Target, dTMP kinase from Leptospira: MKIEKPIFVVFEGIDGSGKSTLCKSLTEKLTERGIPSVNFTEPTNFETGKYLRKFLRGEIDLERKEQIDAFLNDREESLRQNILPSLESGKNVLLDRYMYSTAAYQSGDDLLPETIIEKI

Starting nanobody, numbered sequentially along the chain: EVQLQASGGGLVRPGGSLRLSCAASGFTIDNYVMMWVRQAPGKGLEWVSAIIGNYDVESYADSVKGRFTISRDNAKNTLYLQMNSLKPEDTAVYYCAKVAYLRGLYSRTYWGQGTQVTVSS

Structure prediction before any mutation:
Amino acid sequence: MKIEKPIFVVFEGIDGSGKSTLCKSLTEKLTERGIPSVNFTEPTNFETGKYLRKFLRGEIDLERKEQIDAFLNDREESLRQNILPSLESGKNVLLDRYMYSTAAYQSGDDLLPETIIEKI
Amino acid sequence: EVQLQASGGGLVRPGGSLRLSCAASGFTIDNYVMMWVRQAPGKGLEWVSAIIGNYDVESYADSVKGRFTISRDNAKNTLYLQMNSLKPEDTAVYYCAKVAYLRGLYSRTYWGQGTQVTVSS
């Protein structure tokens, strides 16, 4: 029950609640067909994600560099704890990724495609 | 070069139907996740439907479930959205997209040009 070539799909650039619903629905339908699949959300529920959510909710204030670091730190935890282990175990990964609009996205650090390629 | 061109929009009365097309070039749609999204005036992008080409698995937003059908024609490399029982709330610019994907090389989400759908009395 292992996929030889699992896929990693990233949903970003659309409104949050619709994106999460889409991601979860596709994962459920894949699982119903016996196709090993898992979905995750970024920001994560790890400490890095909780920290980032405080910023997004306005509970803390961060300078631009700190914002970028917070996003990158949480993405590293997402890769290390969620994405890579799941792909290595032969599961498809469908990721609901929050795209913080202007600051982090326009910096070009939204996701280091080279970093993902190196780990996979 | 990845290119996506959505077409088939227009003006239609409530209860009517339209079929949108999204012609793709530069890649084969059956190897990717493809989706339809829409943007109503003054609002953000809202996903409508998606299909996973590798597994032929589809999903729909609750607001369109039962009324819209996503499909594809692999011979024409074209994605479709059949829209029935249209409502004024469906008024939006509709876009198709090739969703971000990683298999060796990262492929970013590509957005096509949109097509206007207007549902009005």

None of these binders has been made or tested; their structures and binding effects are all predictions.

## Mutant 1

Q: The binder's Val33 (CDR1) rests on target Val9 and Phe11, while its Glu58 (CDR2) grazes target Leu26 and Lys29. What do Val33 to Gln and Glu58 to Asp do?

A: Predicted binding is essentially unchanged, so the starting nanobody remains the working design. The binder shifts, and Asp58 forms a salt bridge and a backbone hydrogen bond with target Lys29. These may offset lost packing on target Phe11 and a lost backbone bond to target Phe8.

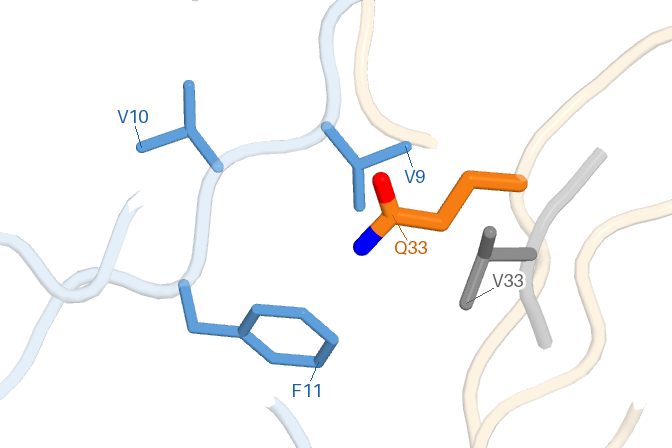
Val33 to Gln beside target Val9 and Phe11, with the old side chain gray, the new one orange and target residues blue. Dashes in these pictures mark polar contacts in a single prediction; the text follows the consensus of the predictions, so the two can differ.

## Mutant 2

Q: In the binder's CDR3, Tyr101 lies against target Ile7 and Tyr106 has no stable partner. What follows from Tyr101 to Asn and Tyr106 to Asp?

A: The mutant performs about the same in silico and is not kept. Asn101 only brushes target Phe8, but binder Leu102 gains contact with target Val10, perhaps compensating for the missing ring.

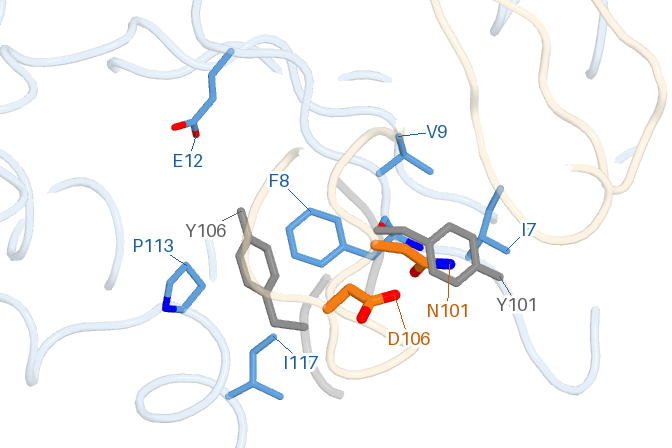
Tyr101 to Asn and Tyr106 to Asp, with target Ile7, Phe8 and Pro113.

## Mutant 3

Q: In the binder's CDR2, Tyr55 contacts target Leu30, Arg33, Ile35 and Asn92; Val57 meets target Lys29, Leu30 and Arg33; and Ser59 touches target Ser25 and Leu26. How do Tyr55 to Leu, Val57 to Trp and Ser59 to Tyr fare?

A: Predicted binding is greatly reduced. No reliable binding arrangement emerges, so any explanation is tentative, but two added rings may crowd the target helix.

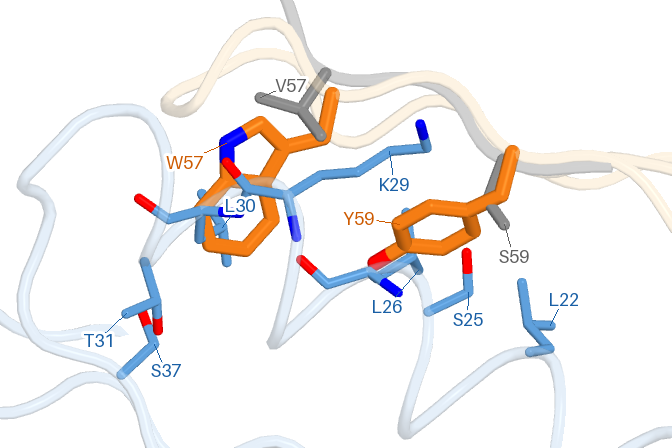
Ser59 to Tyr and Val57 to Trp, overlaid on the earlier design's pose near target Ser25, Leu26, Lys29 and Leu30.

## Mutant 4

Q: Binder Ser59 hydrogen-bonds to target Ser25 and touches Leu26, while binder Asn31 (CDR1) and Tyr106 make no lasting contact. What about Asn31 to Asp, Ser59 to Thr and Tyr106 to Lys?

A: This mutant is predicted to bind more tightly and becomes the working design. Thr59 sits against target Ser25 and Leu26, Lys106 reaches target Asp109, and Asp31 stays unengaged. Threonine's extra methyl group or lysine's complementary charge could be responsible.

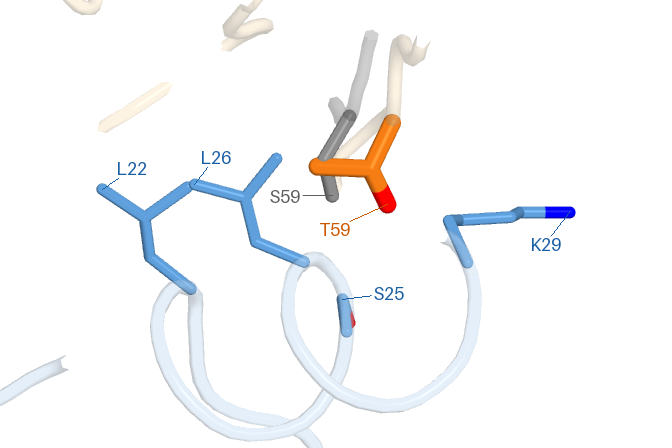
Ser59 to Thr beside target Ser25 and Leu26.

## Mutant 5

Q: Binder Val33 touches target Val9 and Phe11, and binder Gly104 (CDR3) has no regular partner. What happens with Val33 to Ile and Gly104 to Leu?

A: The mutant is expected to be a much weaker binder. Ile33 keeps target Val9 but loses Phe11, and Leu104 finds no partner. A poorer fit at 33 and an unused hydrophobic side chain at 104 may both contribute.

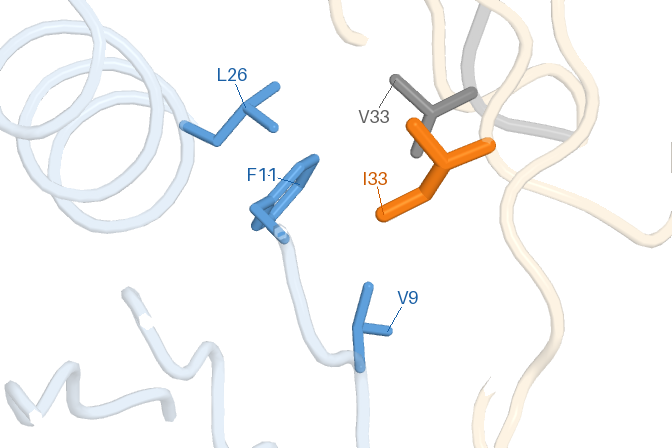
Val33 to Ile with target Val9, Phe11 and Leu26.

## Mutant 6

Q: Binder Val33 meets target Val9 and Phe11, Asp56 (CDR2) bonds through its backbone to target Arg33, and Arg103 (CDR3) touches target Ile120. What do Val33 to Met, Asp56 to Gln and Arg103 to Leu do?

A: Together they are predicted to diminish binding. Gln56 keeps the bond, Leu103 disengages, and Met33 reaches target Phe11, Leu22 and Leu26. The binder shifts and its Val99 leaves target Phe11, possibly to accommodate the longer methionine.

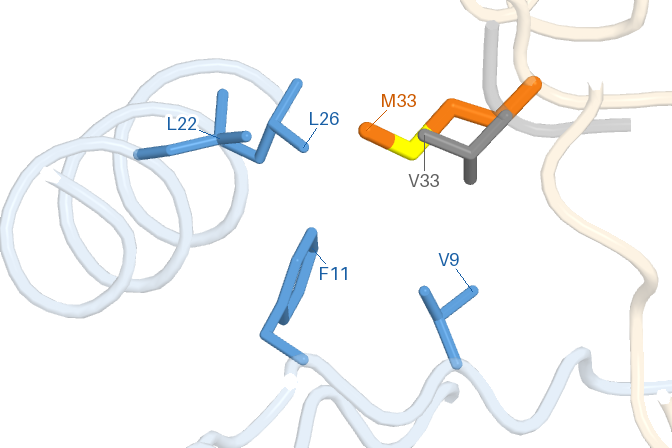
Val33 to Met among target Val9, Phe11, Leu22 and Leu26.

## Mutant 7

Q: With binder Val33 on target Val9 and Phe11, and binder Lys106 on target Asp109, how do Val33 to Leu and Lys106 to Asn fare?

A: The mutant underperforms in silico. Leu33 retains both partners, whereas Asn106 loses target Asp109. Either the missing charge or leucine's bulk may be the cost.

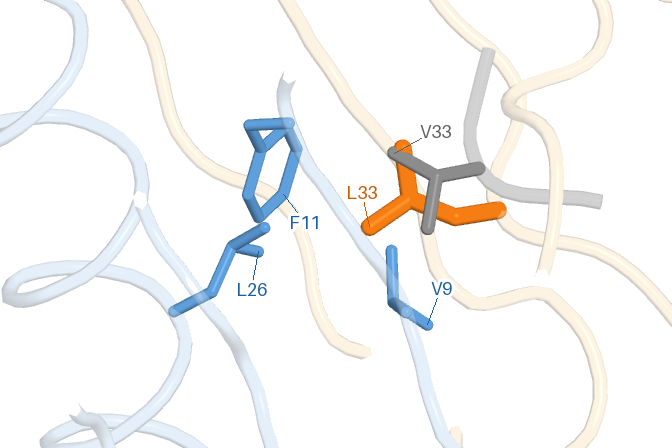
Val33 to Leu near target Val9 and Phe11.

## Mutant 8

Q: The binder's Asp56 backbone bonds to target Arg33, its Thr59 contacts target Ser25 and Leu26, and its Ala100 (CDR3) skims target Val10. What follows from Asp56 to Gln, Thr59 to Tyr and Ala100 to Leu?

A: The mutant is predicted to bind far more weakly and cannot be placed reliably on the target. Mutant 3 also carries Tyr59, which suggests too little room for a ring there, though neither isolates it.

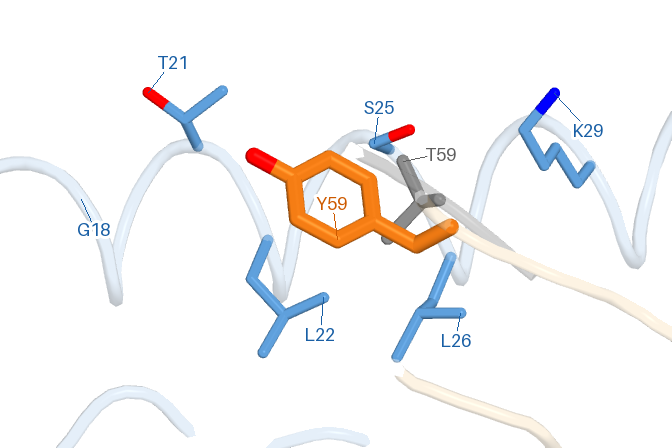
Thr59 to Tyr with target Leu22, Ser25 and Leu26.

## Mutant 9

Q: Binder Thr59 touches target Ser25 and Leu26, Tyr101 covers target Ile7 and Val9, and Gly104 is unengaged. What about Thr59 to Ser, Tyr101 to Phe and Gly104 to Leu?

A: Predicted binding is sharply reduced. Ser59 hydrogen-bonds to target Ser25, but neither Phe101 nor Leu104 holds a contact, and the binder's framework Trp47 leaves target Ile14. Lost packing at several sites is a plausible cause.

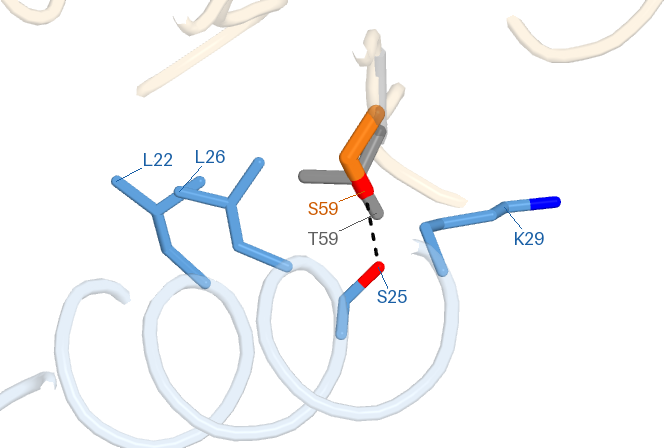
Thr59 to Ser beside target Ser25 and Leu26.

## Mutant 10

Q: In the binder's CDR3, Tyr101 lies on target Ile7 and Val9, and Ser107 has no stable partner. What do Tyr101 to Asn and Ser107 to Asp do?

A: They are predicted to boost binding, and both enter the working design. Asn101 hydrogen-bonds to the backbone of target Phe8, while Asp107 stays free. A small amide probably suits this strand's polar backbone. In mutant 2, with different neighbors, Asn101 lacks that bond, which may explain the differing outcomes.

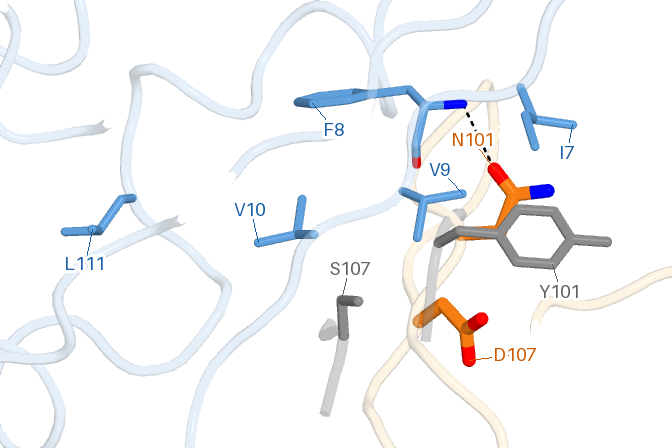
Tyr101 to Asn and Ser107 to Asp, with target Ile7, Phe8, Val9 and Leu111.

## Mutant 11

Q: Binder Asn101 bonds to the target's Phe8 backbone, and binder Gly104 now grazes target Ile117 and Ile120. How do Asn101 to Tyr and Gly104 to Leu fare?

A: A weaker binder is expected. Tyr101 trades the hydrogen bond for contact with target Ile7, and Leu104 settles on neither nearby isoleucine. The ring's packing seems a poor substitute for the bond, although Leu104 may share the blame.

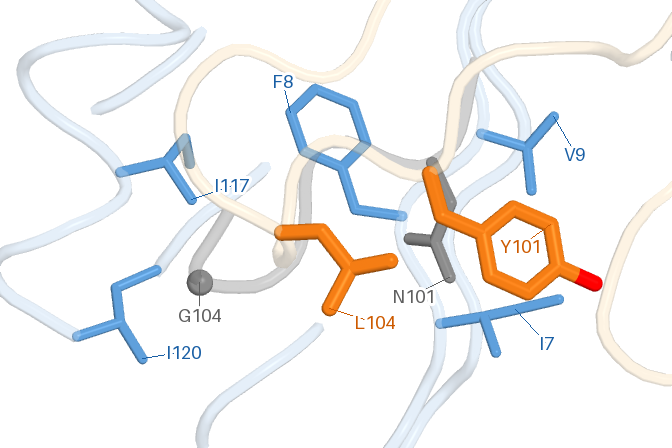
Asn101 to Tyr and Gly104 to Leu, with target Ile7, Phe8, Ile117 and Ile120.

## Mutant 12

Q: Binder Asn54 (CDR2) makes no lasting contact, and binder Gly104 only brushes target Ile117 and Ile120. What happens with Asn54 to Ile and Gly104 to Asp?

A: The mutant outperforms the working design in silico and replaces it. Neither new residue engages the target consistently. Binder Val57 gains contact with target Arg33, while binder Arg103 loses its bond to the target's Pro6 backbone. These contacts do not explain the gain.

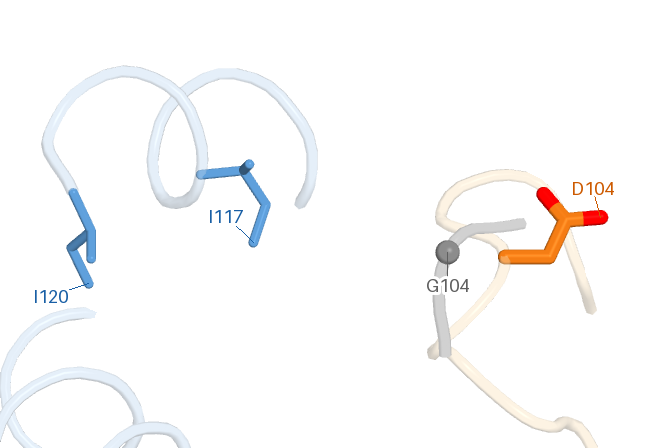
Gly104 to Asp with target Ile117 and Ile120.

## Mutant 13

Q: Binder Ile52 (CDR2) touches target Leu26 and Leu30, and Tyr55 meets target Leu30, Ile35 and Asn92. Binder Leu102 (CDR3) rests on target Phe8 and Val10, pairing backbones with Phe8. What about Ile52 to Asp, Tyr55 to Lys and Leu102 to Tyr?

A: Predicted binding is severely reduced, and the modelled complex is too uncertain to read. Putting two charges against a largely hydrophobic patch is probably costly, and tyrosine may not fit at 102.

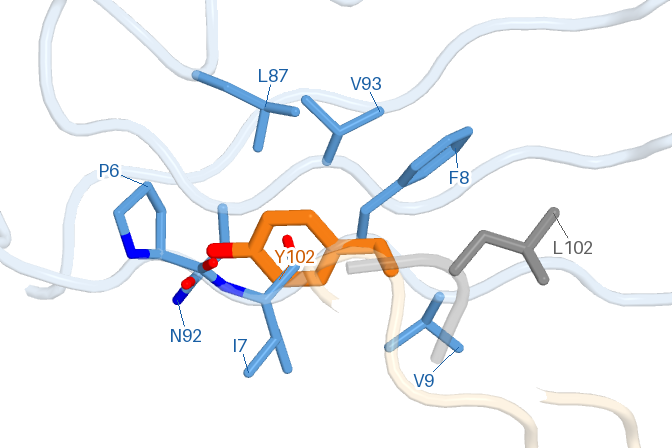
Leu102 to Tyr, overlaid on the earlier design's pose near target Pro6, Phe8 and Leu87.

## Mutant 14

Q: Binder Asn101 bonds to target Phe8, while binder Lys106 now has no steady partner. What follows from Asn101 to Tyr and Lys106 to Asp?

A: The mutant is predicted to bind more weakly. Tyr101 covers target Ile7 and Val9 without the bond, Asp106 is unengaged, and the binder's framework Val37 and Leu45 leave target Ile14. The lost bond may matter again, as may the charge reversal.

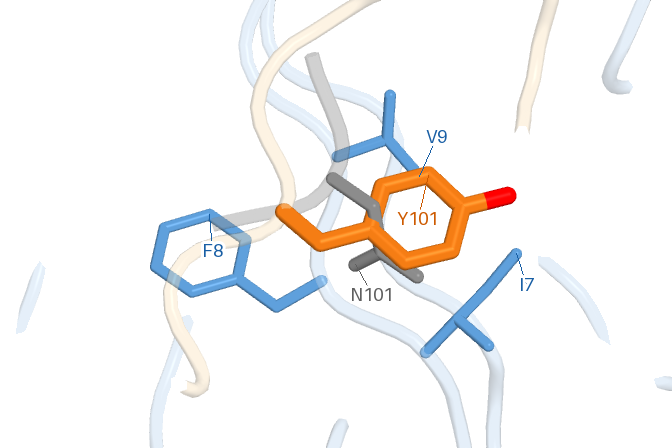
Asn101 to Tyr beside target Ile7, Phe8 and Val9.

## Mutant 15

Q: Binder Val33 and Val99 (CDR3) share target Val9 and Phe11, and binder Ile52 lies against target Leu26 and Leu30. What do Val33 to Phe, Ile52 to Asn and Val99 to Met do?

A: The mutant underperforms by a wide margin in silico. Phe33 meets target Ile7, Val9 and Leu26, Met99 keeps only target Phe11, and Asn52 disengages. Binder Leu45 also loses its backbone bond to target Asp15. Added bulk and a lost hydrophobic contact probably disturb the overall fit.

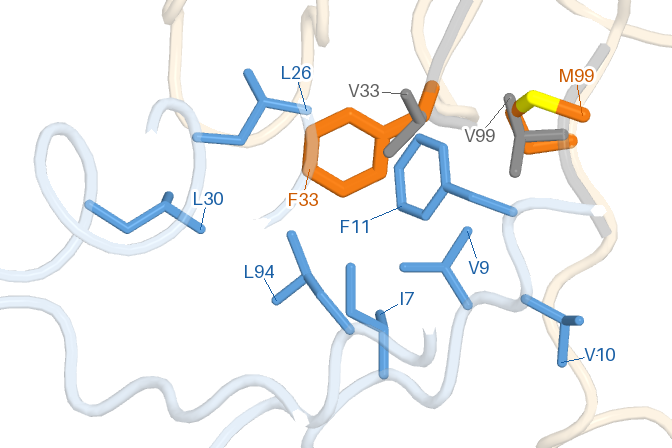
Val33 to Phe and Val99 to Met among target Ile7, Val9, Phe11 and Leu26.

## Mutant 16

Q: Binder Val57 contacts target Lys29, Leu30 and Arg33, and binder Asn101 bonds to target Phe8. How do Val57 to Ile and Asn101 to Tyr fare?

A: The pair is predicted to diminish binding. Ile57 keeps all three partners, whereas Tyr101 exchanges the bond for contact with target Ile7. Taken with mutants 11 and 14, this makes Tyr101 the likelier cause.

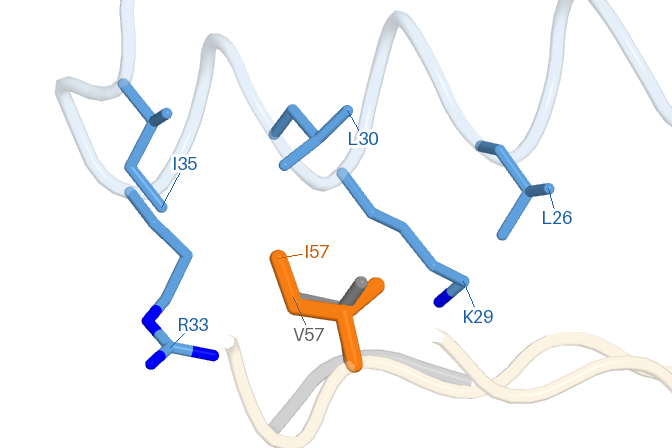
Val57 to Ile beside target Lys29, Leu30 and Arg33.

## Mutant 17

Q: Binder Thr59 sits against target Ser25 and Leu26, now hydrogen-bonding to Ser25, and binder Lys106 is unengaged. What happens with Thr59 to Ser and Lys106 to Asp?

A: Predicted binding is reduced. Ser59 keeps the bond and touches target Leu26 and Lys29, but no longer packs against Ser25; Asp106 has no partner. The missing methyl group may loosen the fit, though a longer-range charge effect is also possible.

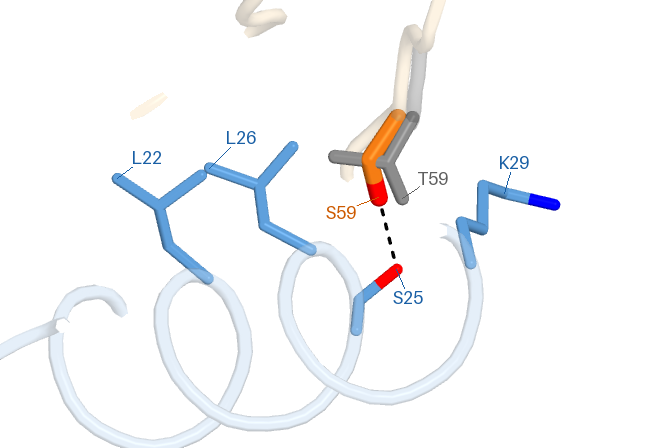
Thr59 to Ser with target Ser25, Leu26 and Lys29.

## Mutant 18

Q: Binder Tyr55 rests on target Leu30, Ile35 and Asn92, hydrogen-bonding to Asn92, and binder Asn101 bonds to target Phe8. What about Tyr55 to Phe and Asn101 to Ile?

A: The mutant is expected to be a far weaker binder. Phe55 touches target Ile3, Leu30 and Ile35 and bonds through its backbone to Arg33, while Ile101 meets target Ile7. Both original hydrogen bonds vanish, as does the backbone pairing of binder Ala100 with target Val10. Hydrophobic contact apparently cannot replace them.

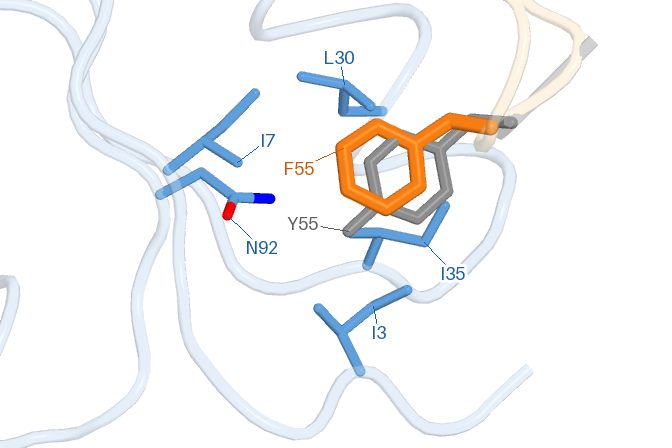
Tyr55 to Phe among target Ile3, Leu30, Ile35 and Asn92.

## What this target wants

The best design is mutant 12, predicted to bind much more tightly than the start. It carries Asn31 to Asp, Asn54 to Ile, Ser59 to Thr, Tyr101 to Asn, Gly104 to Asp, Tyr106 to Lys and Ser107 to Asp.

Final sequence: EVQLQASGGGLVRPGGSLRLSCAASGFTIDDYVMMWVRQAPGKGLEWVSAIIGIYDVETYADSVKGRFTISRDNAKNTLYLQMNSLKPEDTAVYYCAKVANLRDLKDRTYWGQGTQVTVSS

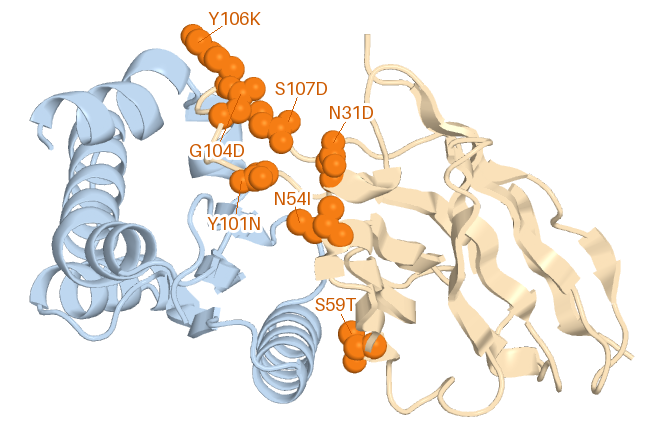
The final complex, with the target pale blue, the binder pale orange and side chains that differ from the start as orange spheres.

The predictions favor a CDR3 that hydrogen-bonds along the target's strand. Binder Ala100 and Leu102 pair backbones with target Val10 and Phe8, and a small amide at 101 adds another bond. Compact valines at binder positions 33 and 99 cover target Val9 and Phe11.

Along the target's helix, the predictions favor hydrophobic Ile52 and Val57 in the binder, a small hydroxyl-bearing Thr59, and Tyr55, which also bonds to target Asn92. The binder's framework Val37, Leu45 and Trp47, never mutated here, gather around target Ile14.

Because every mutant combines mutations, advice on single positions remains an inference. The predictions disfavor combinations that give the binder larger residues at 33, polar residues at 52, tyrosine at 59 or leucine at 104, and those that trade the hydrogen bonds at 55 and 101 for hydrophobic contact.